The target is a LuxR C-terminal-related transcriptional regulator from Mycobacteriales.

Target sequence: MRRGLTGIRRLDRPALADRERQVLLAWLLGTTKESAARELFVSPYTVKTHIDRIRRKYDSLGRPAKSKVALLLRVIEDGLIEIDQIRDHI

Starting minibinder: SPIRFFFLLVRAFREVKNSRKKTRRIREEVRRLLRLIARAARRLPDNPEAQRLYREVLREAREE

Co-folded model of the target and the binder:
């Protein structure tokens, strides 16, 4: 039902497991998937797989995030990155 | 840390700006980043590094 969008806009956000959130933050705050992989003790392929899964979750919600910057904007909009988390891990 | 969040946004802006292809979607992303950077900079009025970097961002945004 679309009539509820006229006065108040609410954004559905993906359900992210703790590991998916960890991987997302390490990649978005770092420079490469390889640096995130080293930080998390996984392969770069594992980082890619998690990022792809997160993107598919956004796509299924009608909020696609095809680029790194697009995904960053989504997670800021959804409150998935917080200032305190940035302080402690980067 | 408002300063680390600000630096993250500036880095993202520079990555998009260094893109070879400037699609309509990418230009929209740049505009959204610039708004967020401006808001973040206002939270750091007494931080000279942040204010200097914000002025650099504004200059870089005008170059295209």
């Amino acid at each position: 039902m679309r009539r509820g969008l006229t006065g108040i806009r609410r954004l559905d956000r993906p359900a992210l497991a703790d590991r998916e959130r960890q991987v997302l933050l390490a990649w978005l705050l770092g420079t490469t998937k390889e640096s995130a992989a080293r930080e998390l003790f996984v392969s770069p392929y594992t980082v890619k797989t998690h990022i792809d899964r997160i993107r598919r979750k956004y796509d299924s919600l009608g909020r696609p995030a095809k680029s790194k910057v697009a995904l960053l904007l989504r997670v800021i909009e959804d409150g998935l990155i917080e200032i305190d988390q940035i302080r402690d891990h980067i | 840390s408002p300063i680390r969040f600000f630096f993250l946004l500036v880095r993202a802006f520079r990555e998009v700006k260094n893109s070879r292809k400037k699609t309509r979607r990418i230009r929209e992303e740049v505009r959204r980043l610039l708004r967020l950077i401006a808001r973040a900079a206002r939270r750091l009025p007494d931080n000279p590094e942040a204010q200097r970097l914000y002025r650099e961002v504004l200059r870089e945004a005008r170059e295209e």

All structures here are models, and the effects on binding are estimates that no experiment has tested.

Do the binder substitutions p.Arg4Met and p.Leu8Gly leave binding intact? In the first helix, Arg4 hydrogen-bonds to the backbone of target Ile90, and Leu8 rests against target Leu29. No, they are predicted to impair it, so the start remains the working design. The variant has no reliable placement. Methionine cannot donate that hydrogen bond, and glycine removes a hydrophobic side chain while loosening the helix, so either could be responsible.

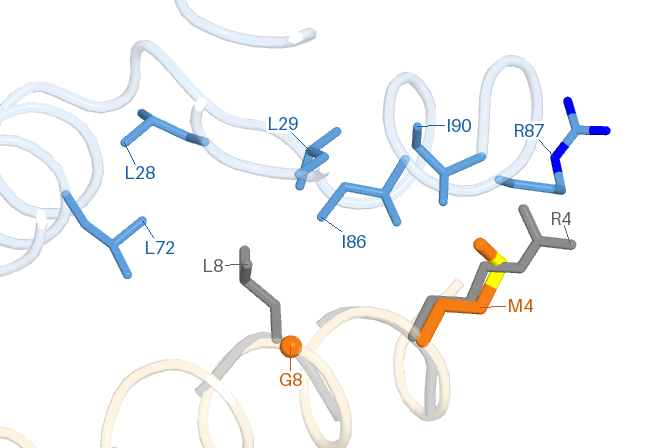
p.Arg4Met and p.Leu8Gly overlaid on the earlier pose near target Leu29 and Ile90, with old side chains gray, new ones orange and target residues blue. Each close-up shows one of several predicted models, with close polar atoms joined by dashes; some don't hold up in repeat predictions, and the text doesn't count them.

Should we expect p.Ser1Met with p.Arg32Ile to change binding? Ser1 makes a backbone hydrogen bond with target Ile83, while Arg32, in the second helix, lies against target Leu73 and forms a salt bridge with Glu77. The prediction is a change for the worse, and we drop the pair. The docking becomes uncertain, perhaps because isoleucine lacks arginine's reach and charge.

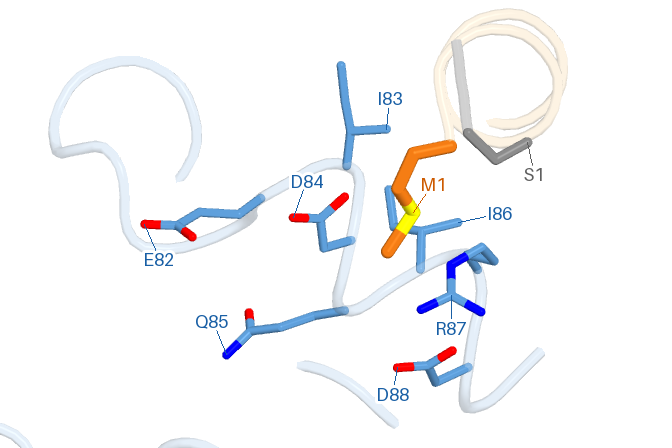
p.Ser1Met overlaid on the earlier pose, near target Ile83 and Asp84.

Do p.Arg32Phe and p.Arg43Gln leave binding unchanged? Arg32 again starts beside target Leu73 and Glu77, and Arg43, farther along its helix, has no lasting contact. No, predicted binding goes down, and neither is kept. No dependable complex emerges. A ring could cover leucine but cannot pair with glutamate, and both substitutions remove positive charge from a binder approaching an acidic stretch of the target.

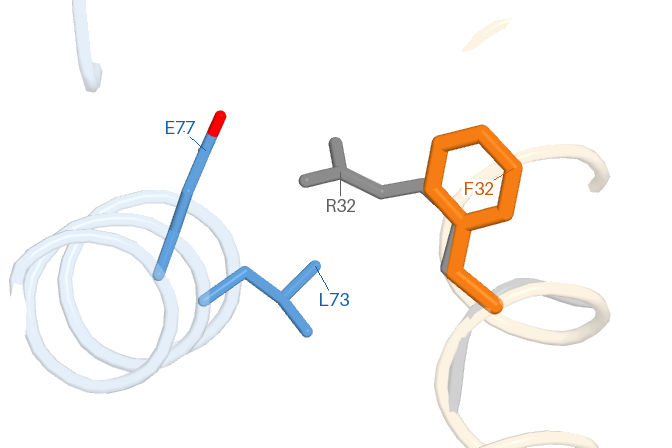
p.Arg32Phe overlaid on the earlier pose, beside target Leu73 and Glu77.

Do p.Phe5Glu and p.Arg25Val make the binder stick better? Phe5, in the first helix, sits on target Ile76, Ile83 and Ile86, whereas Arg25, in the second, only grazes target Ser67. No, modelled binding is worse, so the working design stands. The binder's position is unresolved. The likelier culprit is glutamate, whose charge would be costly to bury among isoleucines.

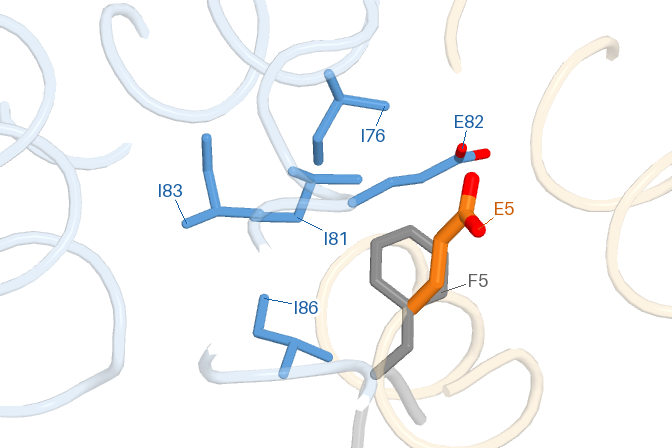
p.Phe5Glu with target Ile76, Ile83 and Ile86.

Are p.Glu15Lys and p.Arg32Tyr predicted to strengthen or weaken binding? Glu15, in the first helix, brushes target Lys68, and Arg32 meets target Leu73 and Glu77. They are predicted to weaken it and are set aside. With no trustworthy pose, we can only infer why: tyrosine gives up the salt bridge, and the new lysine may repel target Lys68.

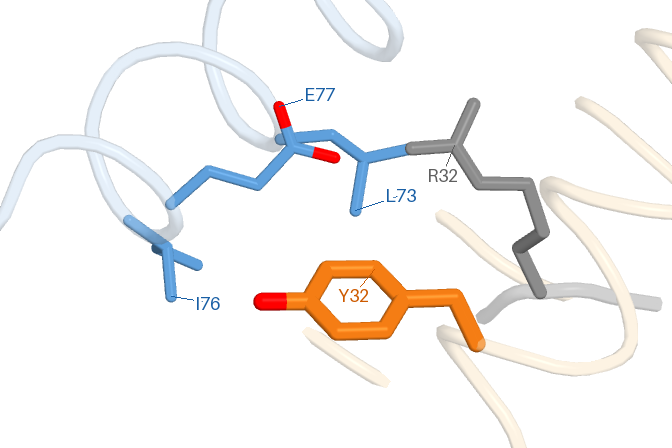
p.Arg32Tyr with target Leu73, Ile76 and Glu77.

Do p.Phe5Leu and p.Asp46Gly leave binding intact? Phe5 covers the target's isoleucine cluster, and Asp46, in the loop after the second helix, makes no steady contact. Yes, and they are predicted to improve it, making this the working design. Leu5 nestles against target Ile81 and Ile83, while Gly46 stays clear. Elsewhere, binder Pro2 meets target Ile86, and binder Arg39 and Arg43 engage target Asp84 through a salt bridge and a backbone hydrogen bond, respectively. Leucine may fit the cluster more comfortably, or losing aspartate may ease the approach to acidic residues; this round cannot separate the two.

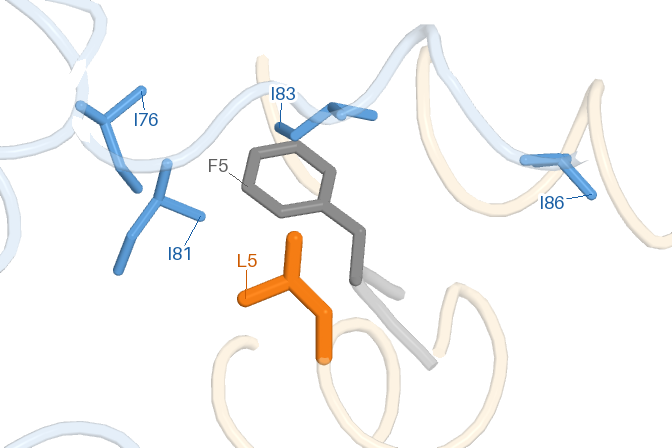
p.Phe5Leu with target Ile76, Ile81, Ile83 and Ile86.

Should we expect p.Leu8Met with p.Glu15Phe to change binding? Leu8 now touches target Leu29 and Leu72, and Glu15 skims target Val69. Expect a large change for the worse, so both are discarded. The model finds no convincing arrangement. A longer side chain at position 8 or a bulky ring at 15 might keep the first helix from seating.

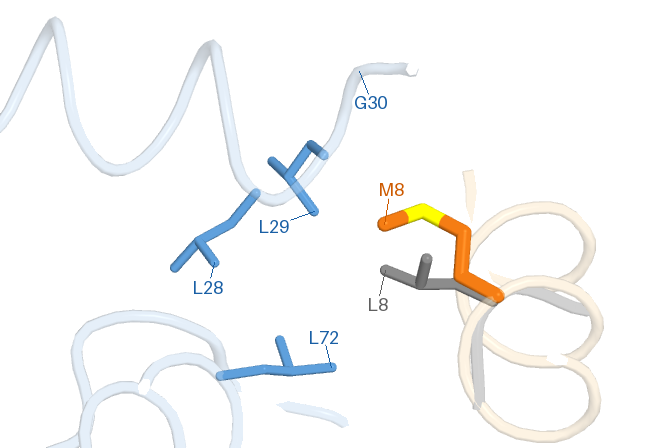
p.Leu8Met overlaid on the earlier pose, near target Leu29 and Leu72.

Do p.Glu29Gln and p.Arg32Asn leave binding unchanged? Both original residues lie along the second helix, against target Leu73. No, predicted binding falls steeply, and the pair is rejected. The binder has no well-defined resting place. Glutamine preserves glutamate's shape, so suspicion falls on asparagine, which is short, polar and less suited to helices.

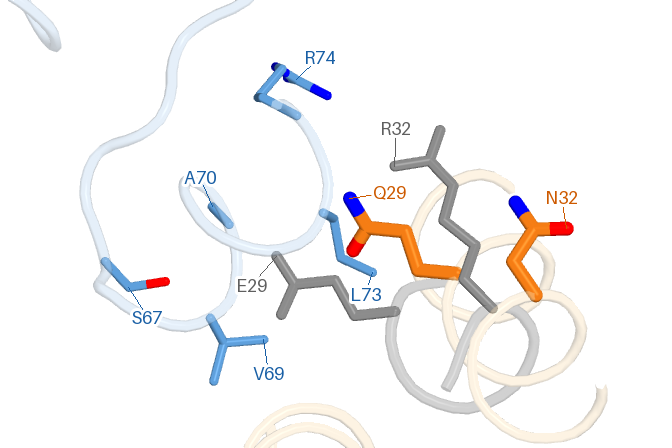
p.Glu29Gln and p.Arg32Asn near target Val69, Ala70 and Leu73.

Do p.Leu5Ile and p.Leu33Pro make the binder stick better? Leu5 contacts target Ile81 and Ile83, and Leu33, in the second helix, contacts target Leu73. No, computed binding is much worse, and we keep both leucines. No credible docking remains. Proline probably disrupts the helix, which leaves us knowing little about isoleucine at position 5.

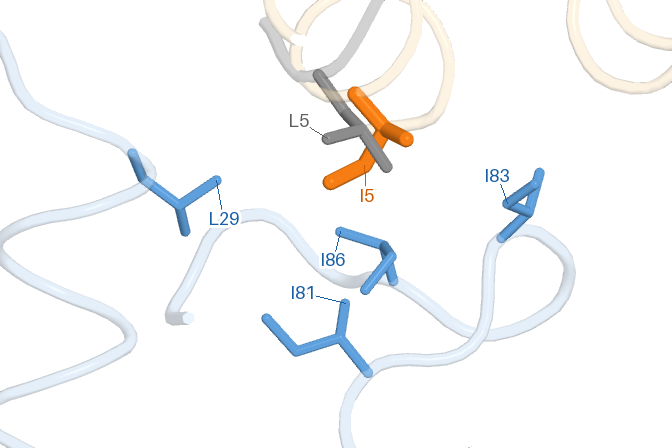
p.Leu5Ile among target Leu29, Ile81, Ile83 and Ile86.

Are p.Pro2Ile and p.Val16Ile predicted to strengthen or weaken binding? At opposite ends of the first helix, Pro2 touches target Ile86 and Val16 touches target Val69. They are predicted to weaken it greatly, and neither goes forward. The placement becomes doubtful. Both new residues are hydrophobic, so the old contacts offer no clear explanation, though proline may help start the helix.

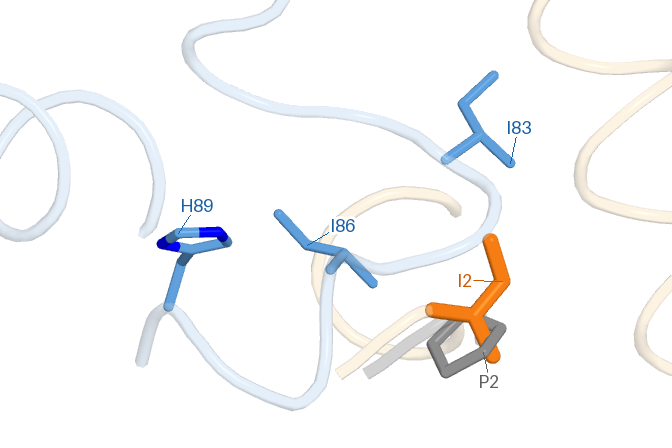
p.Pro2Ile near target Ile83, Ile86 and His89.

Do p.Ala40Val and p.Arg43Met leave binding intact? In the second helix, Ala40 just reaches target Ile83. Arg43 leans on target Asp84 and Ile86 and hydrogen-bonds to the Asp84 backbone, though it sits near the like charge of target Arg87. No, they are predicted to impair it severely, so the working design holds. The binder shifts: Met43 settles on target Ile83, which Val40 only grazes. Binder Pro2 loses target Ile86, Leu5 loses target Ile81, and Arg4 loses a hydrogen bond to the backbone of target Leu29. Giving up the polar anchor at Asp84 may allow this slide, although valine's bulk could contribute.

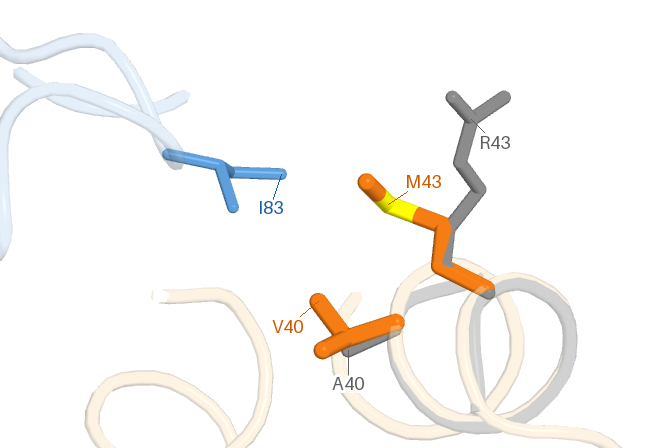
p.Arg43Met and p.Ala40Val beside target Ile83, with the old binder overlaid on the new pose.

Should we expect p.Glu29Lys with p.Leu36Lys to change binding? Binder Glu29 rests on target Leu73, and Leu36, in the same helix, on target Ile76 and Ile83. The predicted change is sharply for the worse, and we leave both behind. The complex cannot be modelled with confidence. Lys36 would bring a charge into a hydrophobic patch, a plausible cause even if Lys29 also matters.

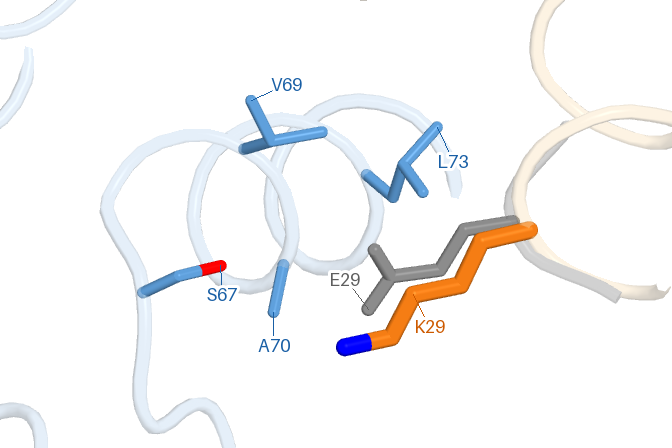
p.Glu29Lys overlaid on the earlier pose, near target Val69, Ala70 and Leu73.

Do p.Leu8Ala and p.Arg25Glu leave binding unchanged? Leu8 lies against target Leu29 and Leu72, while Arg25 has no persistent partner. No, predicted binding rises greatly, and this becomes the working design. Ala8 keeps the contact with target Leu29, and Glu25 stays off the target. Binder Arg11 gains hydrogen bonds to the backbone of target Leu29 and Gly30, while Arg4 and Arg43 lose their bonds to the target backbone. Alanine may let the helix sit closer without the floppiness of glycine, which would also fit the methionine result. Glu25 could help too, by easing repulsion among the binder's many positive charges.

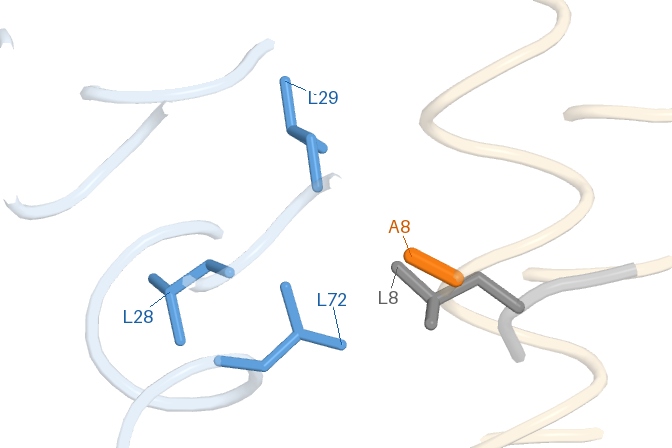
p.Leu8Ala with target Leu28, Leu29 and Leu72.

Do p.Phe7Gly and p.Glu29Gln make the binder stick better? Phe7, in the first helix, has no regular contact, and Glu29 lies on target Leu73. Yes, modelled binding improves, and both join the working design. Gly7 remains uninvolved and Gln29 keeps target Leu73. Binder Arg4 regains its bond to the target Leu29 backbone, Leu5 and Leu44 reach target Ile86, and Arg32 loses a salt bridge to target Glu77. A neutral amide may suit the hydrophobic surface better, but glycine's share is unknown. Glutamine is tolerated here, which strengthens the earlier suspicion of Asn32, although the surrounding sequence has since changed.

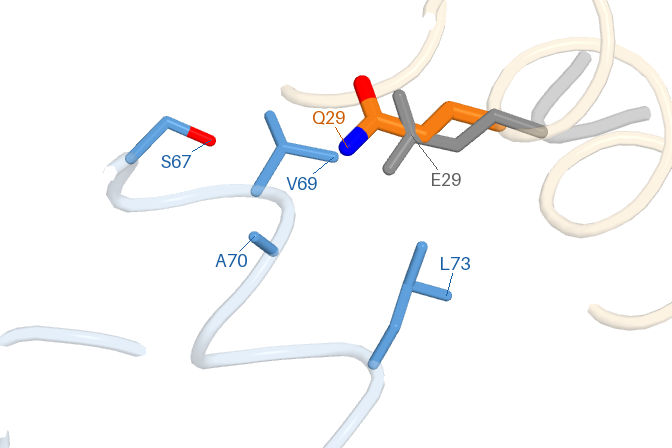
p.Glu29Gln with target Val69, Ala70 and Leu73.

Are p.Arg20Pro and p.Val30Ile predicted to strengthen or weaken binding? Arg20 lies in the loop between the helices and Val30 in the second helix, both without steady target contacts. Neither; predicted binding stays about the same, and the pair is not adopted. The new residues also stay off the target, which probably explains the tolerance. Binder Arg32 recovers its bridge to target Glu77 and Leu36 touches target Ile83, so added contacts need not bring a predicted gain.

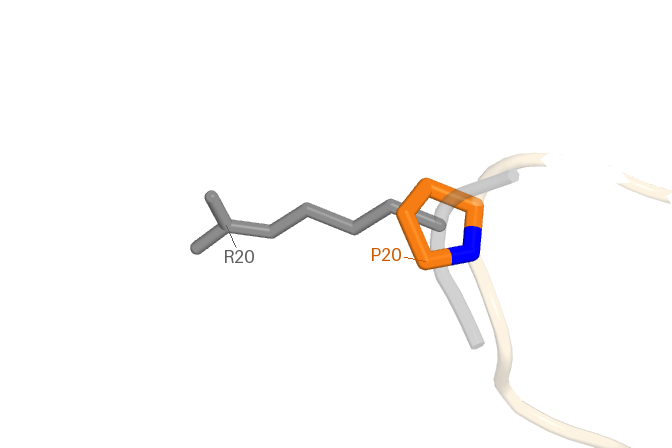
p.Arg20Pro, with no target residue near enough to draw.

Do p.Arg4Ala and p.Arg39Glu leave binding intact? Arg4 lies on target Leu29, bonds to its backbone and pairs with target Glu39. Binder Arg39, in the second helix, rests on target Ile83 and pairs with Asp84. No, they are predicted to impair it, and the arginines stay. Ala4 hardly reaches target Leu29, and the new glutamate merely brushes target Ile83. Both salt bridges vanish, and an acid now sits near target Asp84, so lost charge pairing is a likely reason.

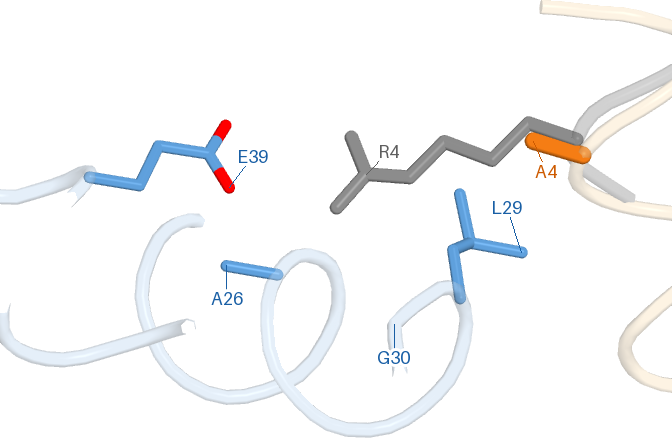
p.Arg4Ala with target Leu29, Gly30 and Glu39.

Should we expect p.Arg4Trp with p.Leu33Glu to change binding? Arg4 engages target Leu29 and Glu39, and Leu33 covers target Leu73. The prediction is a large change for the worse, and both are declined. No secure pose is found. Tryptophan cannot replace the salt bridge, and glutamate puts a charge against leucine; either might unseat the binder.

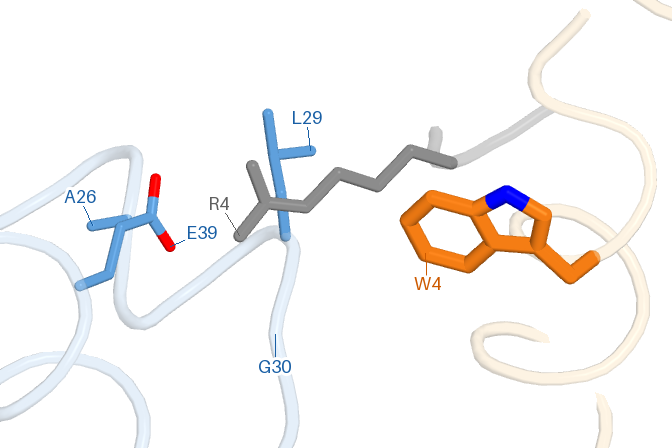
p.Arg4Trp overlaid on the earlier pose, near target Leu29, Gly30 and Glu39.

The best design overall therefore carries p.Phe5Leu, p.Phe7Gly, p.Leu8Ala, p.Arg25Glu, p.Glu29Gln and p.Asp46Gly. Its interface is modelled with confidence, and its predicted binding is far better than at the start.

Final minibinder: SPIRLFGALVRAFREVKNSRKKTREIREQVRRLLRLIARAARRLPGNPEAQRLYREVLREAREE

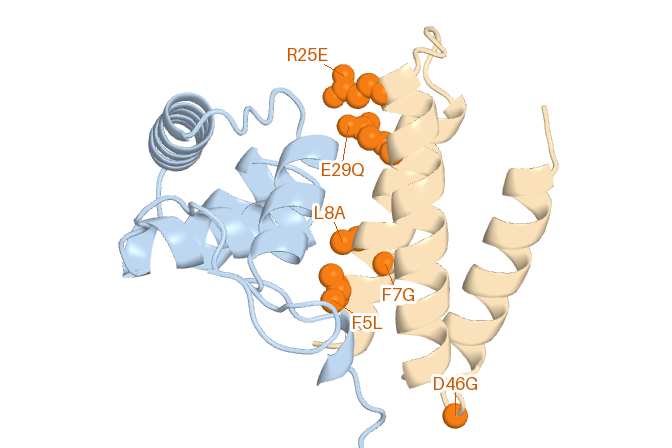
The final complex, with the target pale blue, the binder pale orange and side chains that differ from the start as orange spheres.

What, then, does this target want? Bearing in mind that substitutions always came in pairs, the predictions favor two helices covering its hydrophobic surface with aliphatic side chains. In the first, Leu5 meets target Leu29, Ile81, Ile83 and Ile86, a small Ala8 fits against target Leu29, and Ala12 and Val16 cover target Val69. In the second, Leu33 and the long side chains of Gln29 and Arg32 surround target Leu73, while Leu36 covers target Ile76. Pro2 and Leu44 flank target Ile86, and the backbone of Gly46 bonds to target Asp88.

Around that surface, the predictions favor arginines: Arg4 for target Glu39 and the Leu29 backbone, Arg11 for the backbone of target Leu29 and Gly30, and Arg39 and Arg43 for target Asp84. They argue against charges at binder positions 5, 33 and 36, proline within the second helix, and replacing the arginines at 4, 32, 39 or 43.